# Antibody variants against an Eggerthellaceae toxin

The target is a toxin from Eggerthellaceae, or possibly one domain of it: MDDIIVHPHSLKHGLTKEDVAYAWNNFARKRPRGDDYWVALGFDGKGREVELVAAVLADGTLLLIHAKTPATKKFKKELGYGRR

The starting antibody Fv has a heavy chain (HC) and a light chain (LC), each numbered sequentially: VH: QVQLVESGGGVVRPGRSLRLSCAASGFTKNNDPMNWVRQAPGKGLEWVAYINDDGSKKYYRDSVKGRFTISRDDSKNTLYLQMNSLRTEDTAVYYCARLYLERPPGRYYTERKVVWGLGTTVTVSS VL: DIVMTQSPLSLSVTPGEPASISCRSSQSVVKDYGVNLLDWYLQKPGHSPQLLIYLADQRASGVPDRFSGSGSGTEYTLKISRVEAEDVGVYYCMQILQHPLTFGQGTKLEIK

Structure prediction before any mutation:
């Protein structure tokens, strides 16, 4: 279980603080985005796909800054879904 | 409950060395990122050094690079600052500060806290 | 290095009255998605610093709701709606965008 701090910006698409933290800890796939971010696809407690972005801050904080359901095609493509 | 206690400060002449320790107790995990921050007499706070959770990343303020080394021994729950070639401008109270992520019971998220030690005094004078 | 500049450097407040402390950074301390990487600390006389506000506007656990933070980009403000005697000390802003981590000079708050 990864320790993560939930920023209010990650809640703007209707997910609760608990929903987004749960989805982060139940990710299907995650990848780095540049030097300071992680992108992930996770599942909330209702089985919905959630797209997630976390930042790694200079003090070492892992901060969840974006969460949205359903996950967009563009986001899933970034994570390598649908590629052959 | 959670506590950080610094030790190893003292009075030394310029050019000498000191090793500061920061002993942690009451934490549920021993791999949090940690910092040294100092405060010269009558002055403000000044960041000195950073070490990440596994010690793979270390950063220093420019004025101490090459002279100070931050390290950690997670088996002893202890952070260190080796201070070589000490100068009068290094005179300060040295604090360790630890990012502490507390998980409320039954939750998947953590709450951000920063725990500071009590400080240890380093005086560098001729 | 990102220079953090606080004003005022000293503040004398009548108990029960509001106080406001500003912090300006030499460059933006905003990360993607509009996240403001600015913390506020209080150092009470004879004590080590304690976190008050993190990420510009998030109150730390146990901090009274009379403390609030705001701002974005290069300009940030800490407000105390009604100053109490226990609020005396030195207030610092700190950016956490990049190394070296840097503090403002501090603002000393006293009771009139």
């Amino acid at each position: 279980m990864d320790d993560i701090i939930v920023h209010p910006h990650s809640l703007k698409h209707g997910l609760t603080k608990e929903d987004v933290a749960y989805a982060w800890n139940n990710f299907a796939r995650k990848r780095p985005r540049g030097d300071d971010y992680w992108v992930a696809l996770g599942f909330d407690g209702k089985g919905r796909e959630v797209e997630l972005v976390a930042a790694v801050l200079a003090d070492g904080t892992l901060l969840l800054i974006h969460a949205k359901t359903p996950a967009t095609k563009k986001f899933k493509k970034e994570l390598g879904y649908g590629r052959r | 409950q959670v506590q950080l206690v610094e030790s190893g400060g003292g009075v030394v002449r310029p050019g000498r060395s000191l090793r500061l320790s920061c002993a942690a107790s009451g934490f549920t995990k021993n791999n949090d990122p940690m910092n040294w921050v100092r405060q010269a007499p009558g002055k403000g706070l000044e960041w000195v050094a950073y070490i990440n959770d596994d010690g793979s990343k270390k950063y220093y303020r420019d004025s101490v690079k090459g002279r100070f080394t931050i390290s950690r021994d997670d088996s002893k729950n202890t952070l260190y600052l080796q201070m070589n070639s000490l100068r009068t401008e290094d005179t300060a109270v040295y604090y360790c500060a630890r990012l502490y992520l507390e998980r409320p019971p039954g939750r998947y998220y953590t709450e951000r806290k920063v725990v500071w030690g009590l400080g240890t005094t380093v005086t560098v004078s001729s | 290095d990102i220079v953090m500049t606080q004003s005022p450097l000293s503040l004398s407040v009548t108990p029960g009255e509001p106080a406001s402390i500003s912090c300006r950074s030499s460059q933006s301390v905003v990360k993607d998605y509009g996240v403001n990487l600015l913390d506020w600390y209080l150092q009470k006389p004879g004590h080590s610093p304690q976190l008050l506000i993190y990420l510009a506007d998030q109150r730390a656990s146990g901090v009274p709701d009379r403390f609030s933070g705001s701002g974005s980009g290069t300009e940030y403000t800490l407000k105390i709606s009604r100053v109490e005697a226990e609020d005396v000390g030195v207030y610092y802003c700190m950016q956490i965008l990049q190394h070296p981590l840097t503090f403002g000079q501090g603002t000393k708050l006293e009771i009139k």

All structures and binding effects here are computed predictions, not laboratory measurements.

## The target's N-terminal stretch and Asp59 loop

The first variant changes HC Thr110 to Ala and LC Val35 to Ala. The threonine touches the target's Asp3 and hydrogen bonds to the Ile4 backbone, while the valine lies against His7 and Ile65. (Numbered residues without HC or LC belong to the target.)

For this pair, predicted binding is higher, and the variant becomes the working design. HC Ala110 keeps the backbone-to-backbone bond with Ile4, and LC Ala35 still meets His7. Both give up contacts, so the gain has no obvious source, though smaller side chains may let the loops settle better.

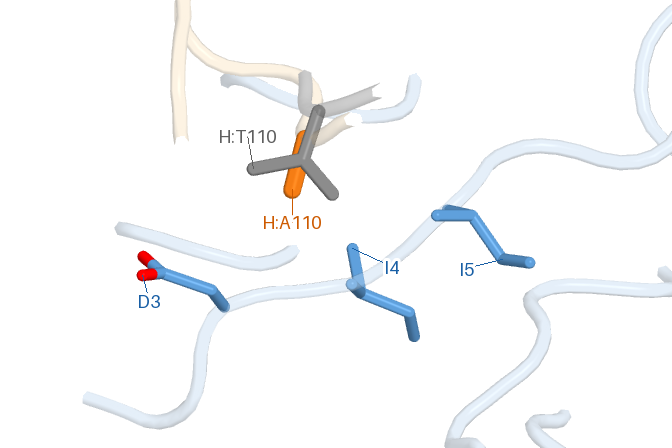
HC Thr110 to Ala, with the old side chain in gray, the new one in orange and the target's Asp3, Ile4 and Ile5 in blue. These views use one predicted model apiece and draw its polar contacts as dashes; a bond that most other predictions lack is treated as absent in the text.

Next come HC Arg112 to Asn and LC Leu101 to Trp. The arginine touches Ile5, forms a salt bridge with Asp59 and hydrogen bonds to Thr61. The leucine rests against Ala58 and Asp59.

Next to the working design, this variant is predicted to bind far worse. It cannot be placed reliably on the target, so its contacts are unknown. Losing the salt bridge or crowding the loop with tryptophan could each be responsible.

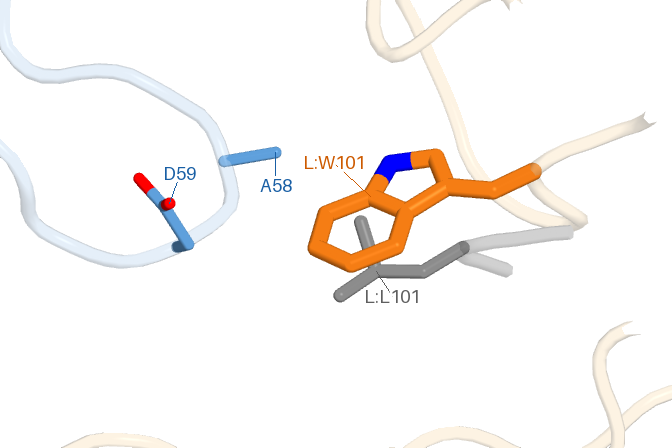
LC Leu101 to Trp beside Ala58 and Asp59.

Another variant combines HC Leu101 to Phe, HC Glu111 to Asp and LC Asp32 to Arg. The leucine covers Asp3, Ile4 and Ile5, the glutamate grazes Ile5, and LC Asp32 hydrogen bonds to Tyr37.

With these substitutions, the binder is expected to hold the target about as firmly, and they are not kept. The phenylalanine retains Asp3 and Ile5, HC Asp111 stays peripheral, and the arginine leans on Tyr37, perhaps offsetting the lost hydrogen bond.

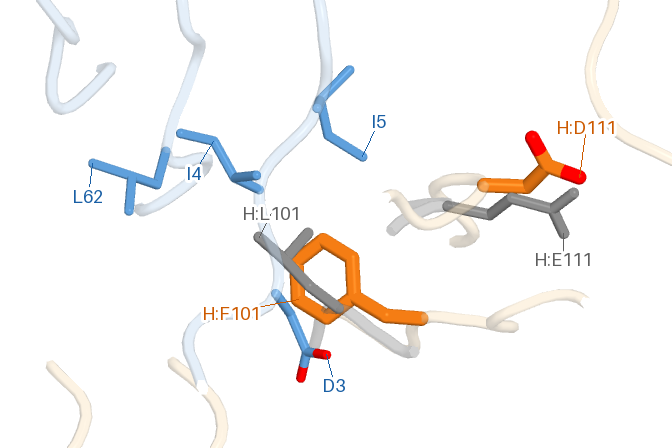
HC Leu101 to Phe and HC Glu111 to Asp near Asp3, Ile4, Ile5 and Leu62.

## The helix around Ala21 and the neighboring strands

HC Arg107 to Lys and HC Tyr108 to Phe, both in CDR-H3, arrive with LC Leu37 to Pro. The arginine only brushes Glu18. The tyrosine lies along Glu18, Ala21 and Tyr22, with backbone hydrogen bonds to Glu18 and Asn25, and the leucine meets Leu57.

Introduced together, they improve predicted affinity and join the working design. The lysine forms a salt bridge with Glu18, the phenylalanine covers Ala21, Tyr22 and Asn25, and the proline keeps Leu57. LC Asp39 also no longer sits close to Asp59. Better charge pairing may help, but no substitution can be credited alone.

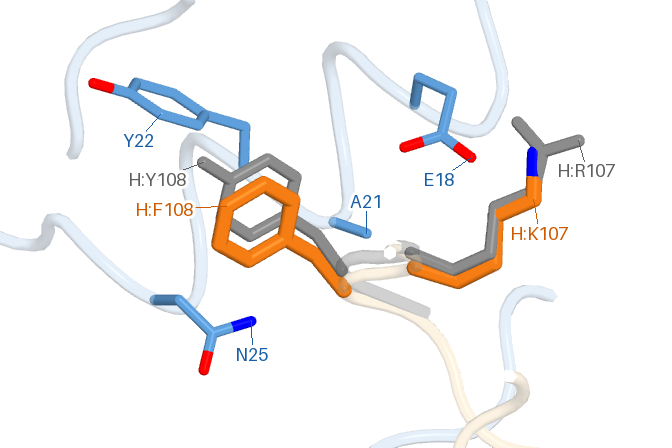
HC Tyr108 to Phe and HC Arg107 to Lys against Glu18, Ala21, Tyr22 and Asn25.

The next pair is LC Lys31 to His and LC Gln98 to Ser. The lysine pairs with Asp36 and stretches across Tyr37, Ala55 and Leu57, whereas the glutamine hardly reaches Ala58.

For this variant, modelled binding is steady, so the working design stands. The histidine keeps Tyr37 and Leu57, and the serine remains marginal. The Asp36 salt bridge disappears, suggesting that it is dispensable.

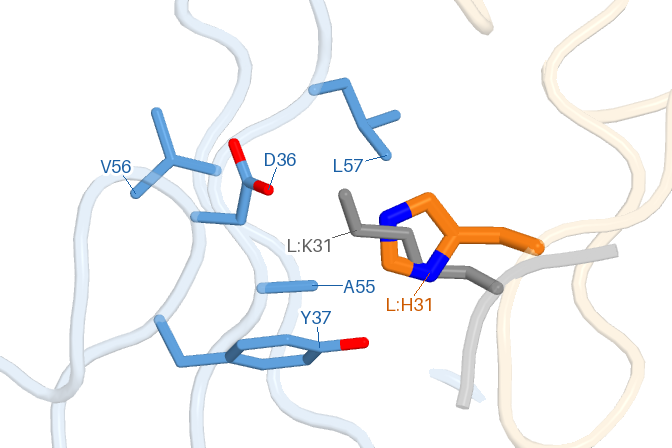
LC Lys31 to His among Asp36, Tyr37, Ala55 and Leu57.

HC Tyr50 to Leu, HC Phe108 to Gln and LC Leu55 to Ala follow. The tyrosine touches Asp59 and Gly60, the phenylalanine sits on the helix, and LC Leu55 contacts Leu63.

Compared with the working design, this variant is predicted to bind about equally well and is set aside. HC Leu50 keeps Asp59, while the alanine loses Leu63. The glutamine covers Glu18, Ala21 and Tyr22 and hydrogen bonds to Asn25, so the helix may not require an aromatic partner.

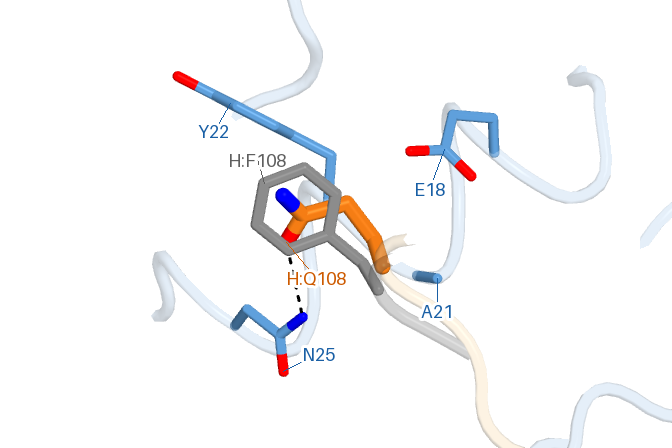
HC Phe108 to Gln facing Glu18, Ala21, Tyr22 and Asn25.

In CDR-L1, LC Asp32 to Leu is paired with LC Ala35 to Asn. The aspartate touches and hydrogen bonds to Tyr37, and the alanine meets His7.

With both, the binder is expected to hold the target less firmly. The leucine reaches Tyr37 and Ile65, and the asparagine His7 and Leu63. These added contacts may not repay the cost of placing a polar amide against hydrophobic Leu63.

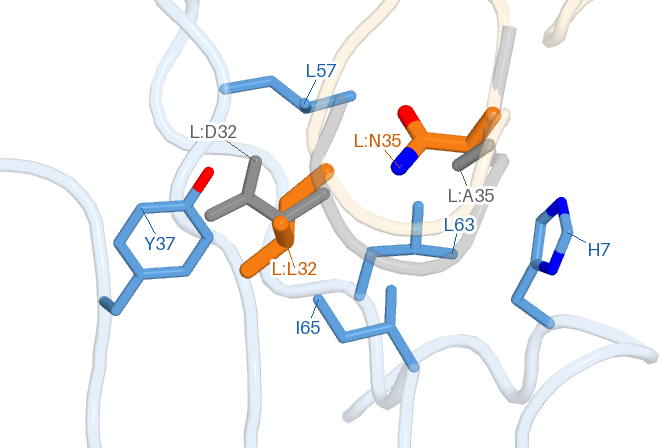
LC Ala35 to Asn and LC Asp32 to Leu near His7, Tyr37, Leu63 and Ile65.

## Around Gly60 and along the helix

The next variant carries HC Pro33 to Arg and, in the framework, LC Tyr54 to Arg. The proline rests on Gly60, and the tyrosine skims Ile5.

Once introduced, the two arginines compromise computed affinity. HC Arg33 hydrogen bonds to the Gly60 backbone, but LC Arg54 scarcely reaches Thr61, and HC Leu99 loses Gly60 and Thr61. Neither new charge finds a salt bridge on the target, which may make it costly to accommodate.

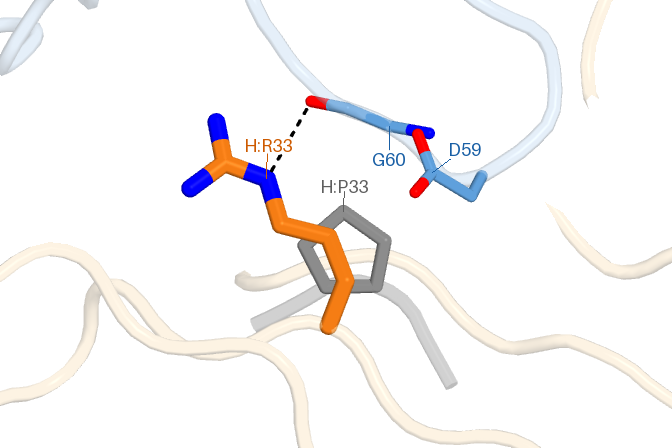
HC Pro33 to Arg beside Asp59 and Gly60.

HC Lys57 to Glu comes with HC Phe108 to Tyr. The lysine makes only glancing contact with Asp35, and the phenylalanine covers Ala21, Tyr22 and Asn25.

For this pair, predicted binding is higher, and both are carried forward. The tyrosine repeats the phenylalanine's contacts, and the glutamate has no lasting partner, so local contacts do not explain the gain. Elsewhere, HC Leu101 picks up Ile4 and Thr61, while contacts with Gly60 fall away.

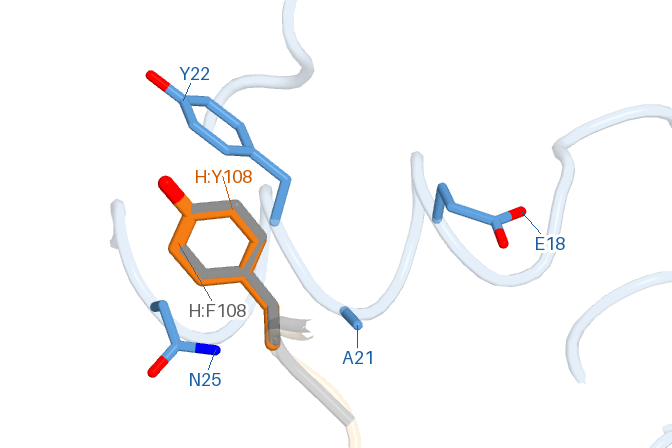
HC Phe108 to Tyr alongside Glu18, Ala21, Tyr22 and Asn25.

HC Tyr108 to Arg and LC Pro37 to Thr replace the ring on the helix and the proline against Leu57.

Next to the working design, this variant binds worse in the prediction. The threonine keeps Leu57. The arginine gains a salt bridge with Glu18 but no longer lies against Ala21 and Asn25, hinting that covering the helix matters more than pairing with its charge.

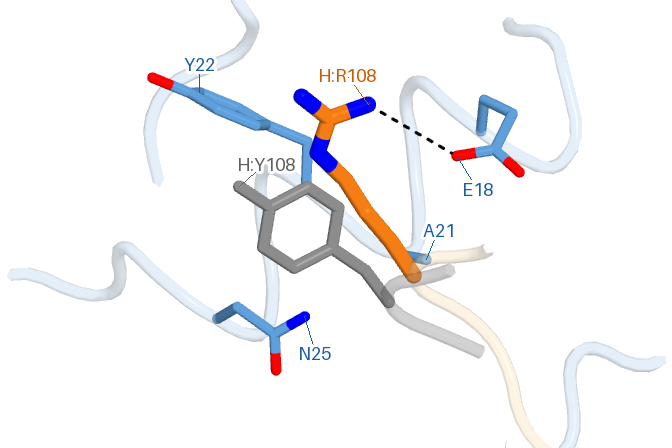
HC Tyr108 to Arg against Glu18, Ala21, Tyr22 and Asn25.

HC Tyr50 to Lys, HC Tyr109 to Asp and LC Asp32 to Tyr are tried together. HC Tyr50 hydrogen bonds to the Asp59 backbone, HC Tyr109 leans on Lys17, and LC Asp32 bonds to Tyr37.

With these, the binder is expected to hold the target far less firmly. The lysine bonds to the Ala58 backbone, the new tyrosine leaves Tyr37 for His9 and Ile65, and HC Asp109 pairs with Lys17 while touching Val6. Stripping water from a carboxylate beside valine may cost more than the salt bridge returns, though all three substitutions could contribute.

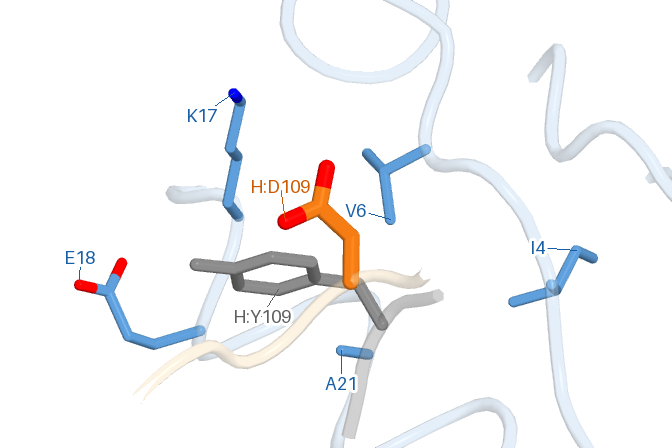
HC Tyr109 to Asp near Ile4, Val6 and Lys17.

## The stretch from Leu57 to Thr61

The next substitutions are HC Pro33 to His and LC Pro37 to Leu. The first proline now just grazes Asp59, and the second contacts Leu57.

Introduced into the binder, they leave predicted affinity about the same and are not adopted. The histidine bonds to the Gly60 backbone and the leucine keeps Leu57, but LC Asp39 again approaches the like-charged Asp59. Gains and losses may cancel.

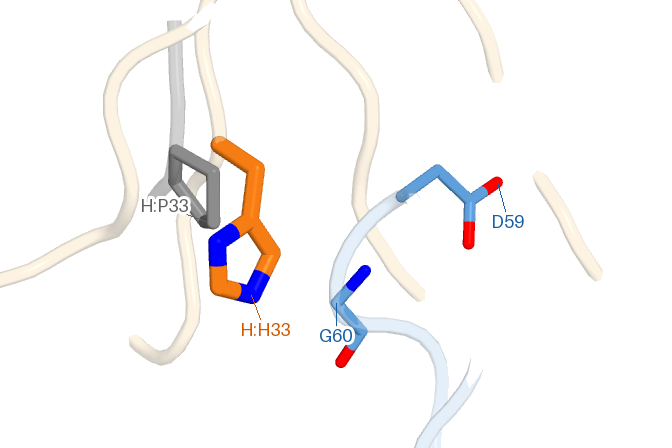
HC Pro33 to His next to Asp59 and Gly60.

HC Arg103 to Lys accompanies LC Ile96 to Val. The arginine forms a salt bridge with Asp3, while the isoleucine touches Leu57 and bonds backbone to backbone with Ala58.

For this variant, computed binding is steady, and the working design is unchanged. The lysine adds a hydrogen bond to Asn25, and the valine trades Leu57 for Asp59. The salt bridge and backbone bond both survive, which probably explains the tolerance.

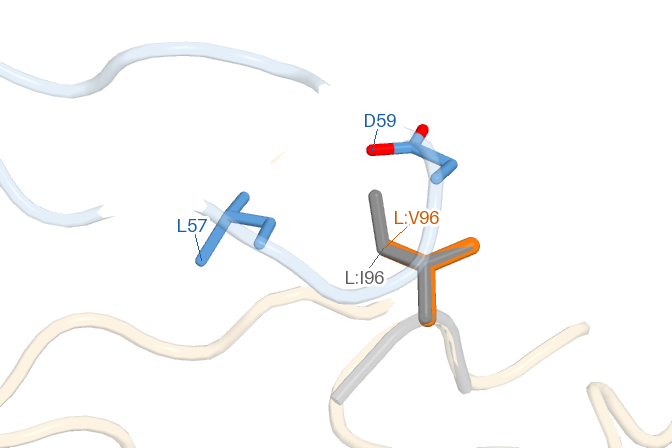
LC Ile96 to Val near Leu57 and Asp59.

LC Asp32 to Glu and LC His99 to Arg alter residues that hydrogen bond to Tyr37 and the Ala58 backbone, respectively.

Against the working design, this variant is predicted to bind worse. The glutamate stays on Tyr37 and gains a salt bridge with the target's Arg33, while LC Arg99 preserves the histidine's contacts. Nothing local explains the drop, although HC Leu101 loses Ile4 and Thr61.

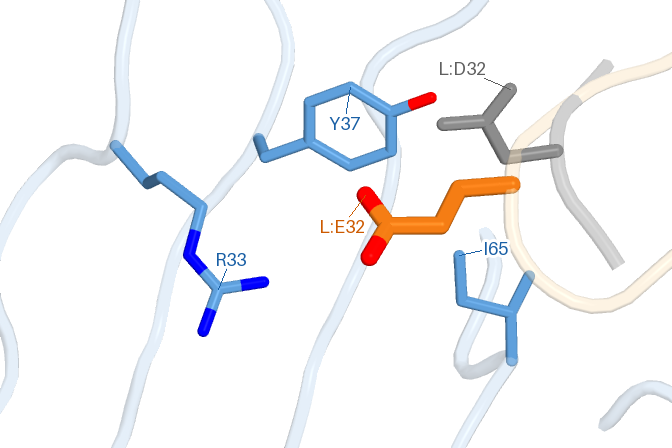
LC Asp32 to Glu with the target's Arg33, Tyr37 and Ile65.

## Beside Asp59 and across His9 and Ile65

HC Leu99 to Asp is combined with LC Tyr33 to Val. The leucine sits at the fringe of Asp59, and the tyrosine spans His9 and Ile65.

With this pair, the modelled binder holds the target less firmly. The valine keeps both partners, but the aspartate puts a negative charge near Asp59, and HC Arg112 loses its bond to Thr61. Repulsion is a plausible cause.

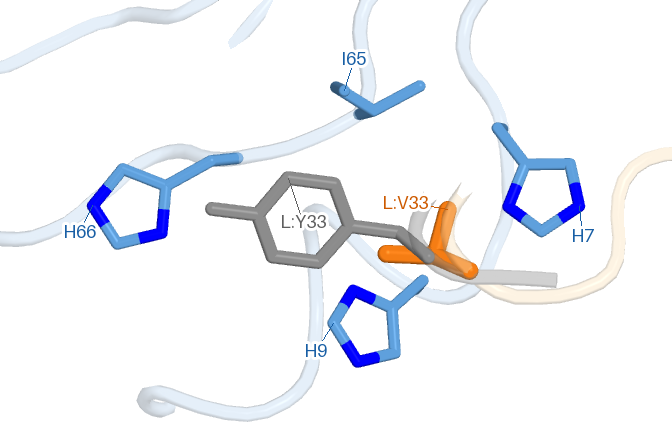
LC Tyr33 to Val among His7, His9, Ile65 and His66.

Another variant brings HC Leu99 to Lys, HC Tyr109 to Asp and LC Leu55 to Ser. HC Leu99 brushes Asp59, the tyrosine meets Lys17, and LC Leu55 touches Ile5 and Leu63.

Introduced together, they severely compromise predicted affinity. Salt bridges form with Asp59 and Lys17, yet the aspartate again abuts Val6, and the serine hardly reaches Leu63. Ion pairs seem a poor exchange for hydrophobic side chains here. Both variants containing HC Asp109 fall sharply, though neither isolates it.

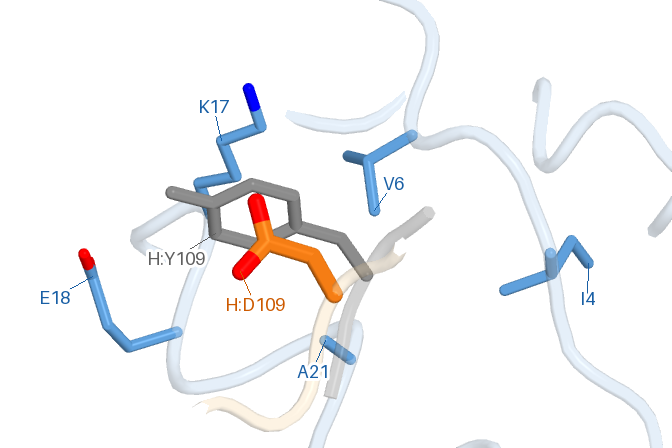
HC Tyr109 to Asp beside Val6, Lys17, Glu18 and Ala21.

HC Tyr108 to Phe is joined by LC Tyr33 to Asn and LC Gly34 to Leu. HC Tyr108 lies on the helix, LC Tyr33 covers His9 and Ile65, and the glycine skims His7.

For this combination, expected binding is steady, and it is not kept. The phenylalanine preserves the helix contacts. The asparagine lets go of the target, but the leucine takes over His9 and Ile65 and makes a backbone hydrogen bond to His7, apparently standing in for its neighbor.

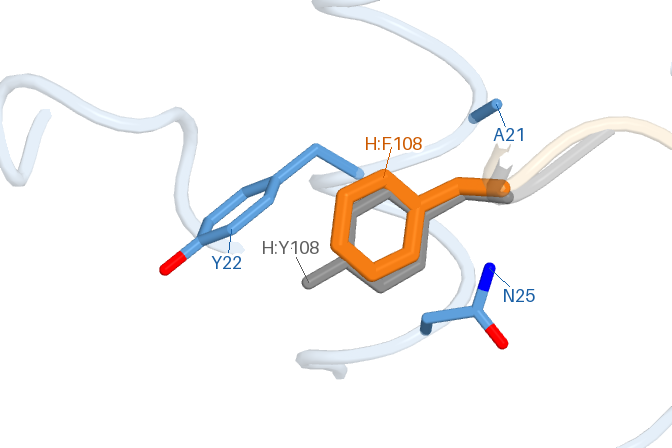
HC Tyr108 to Phe against Ala21, Tyr22 and Asn25.

## The whole interface

The best design overall carries HC Lys57 to Glu, HC Arg107 to Lys, HC Thr110 to Ala, LC Val35 to Ala and LC Leu37 to Pro. It is predicted to bind far better than the start, with a confidently modelled interface.

Its sequence is: VH: QVQLVESGGGVVRPGRSLRLSCAASGFTKNNDPMNWVRQAPGKGLEWVAYINDDGSEKYYRDSVKGRFTISRDDSKNTLYLQMNSLRTEDTAVYYCARLYLERPPGKYYAERKVVWGLGTTVTVSS VL: DIVMTQSPLSLSVTPGEPASISCRSSQSVVKDYGANPLDWYLQKPGHSPQLLIYLADQRASGVPDRFSGSGSGTEYTLKISRVEAEDVGVYYCMQILQHPLTFGQGTKLEIK

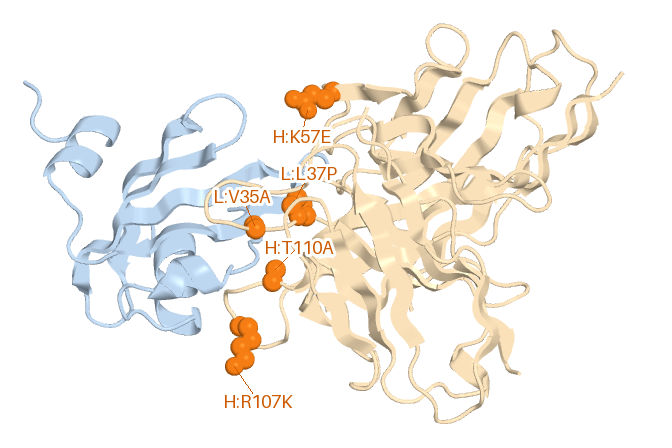
The final complex, with the target in pale blue, the binder in pale orange and side chains that differ from the start as orange spheres.

Because substitutions always come in groups, preferences at single positions remain inferences. In CDR-H3, the predictions favor a hydrophobic residue at HC 101 over Ile5, a positive charge at HC 103 for Asp3, and HC Arg112 facing Asp59 and Thr61. HC 108 should cover Ala21 and Tyr22, as tyrosine, phenylalanine and glutamine all do, with HC Tyr109 alongside Lys17.

On the light chain, they favor LC Asp32 at Tyr37, though arginine appears tolerated, and a hydrophobic side chain at LC 33 or LC 34 over His9 and Ile65. Alanine suits LC 35 and HC 110, and backbone bonds from HC 110 to Ile4 and LC 96 to Ala58 persist as the side chains shrink.

The predictions argue against a charge at HC 99, aspartate at HC 109, arginine at HC 108, and combining the loss of HC Arg112 with bulk at LC 101. Above all, they disfavor giving up a well-placed hydrophobic side chain to gain a salt bridge.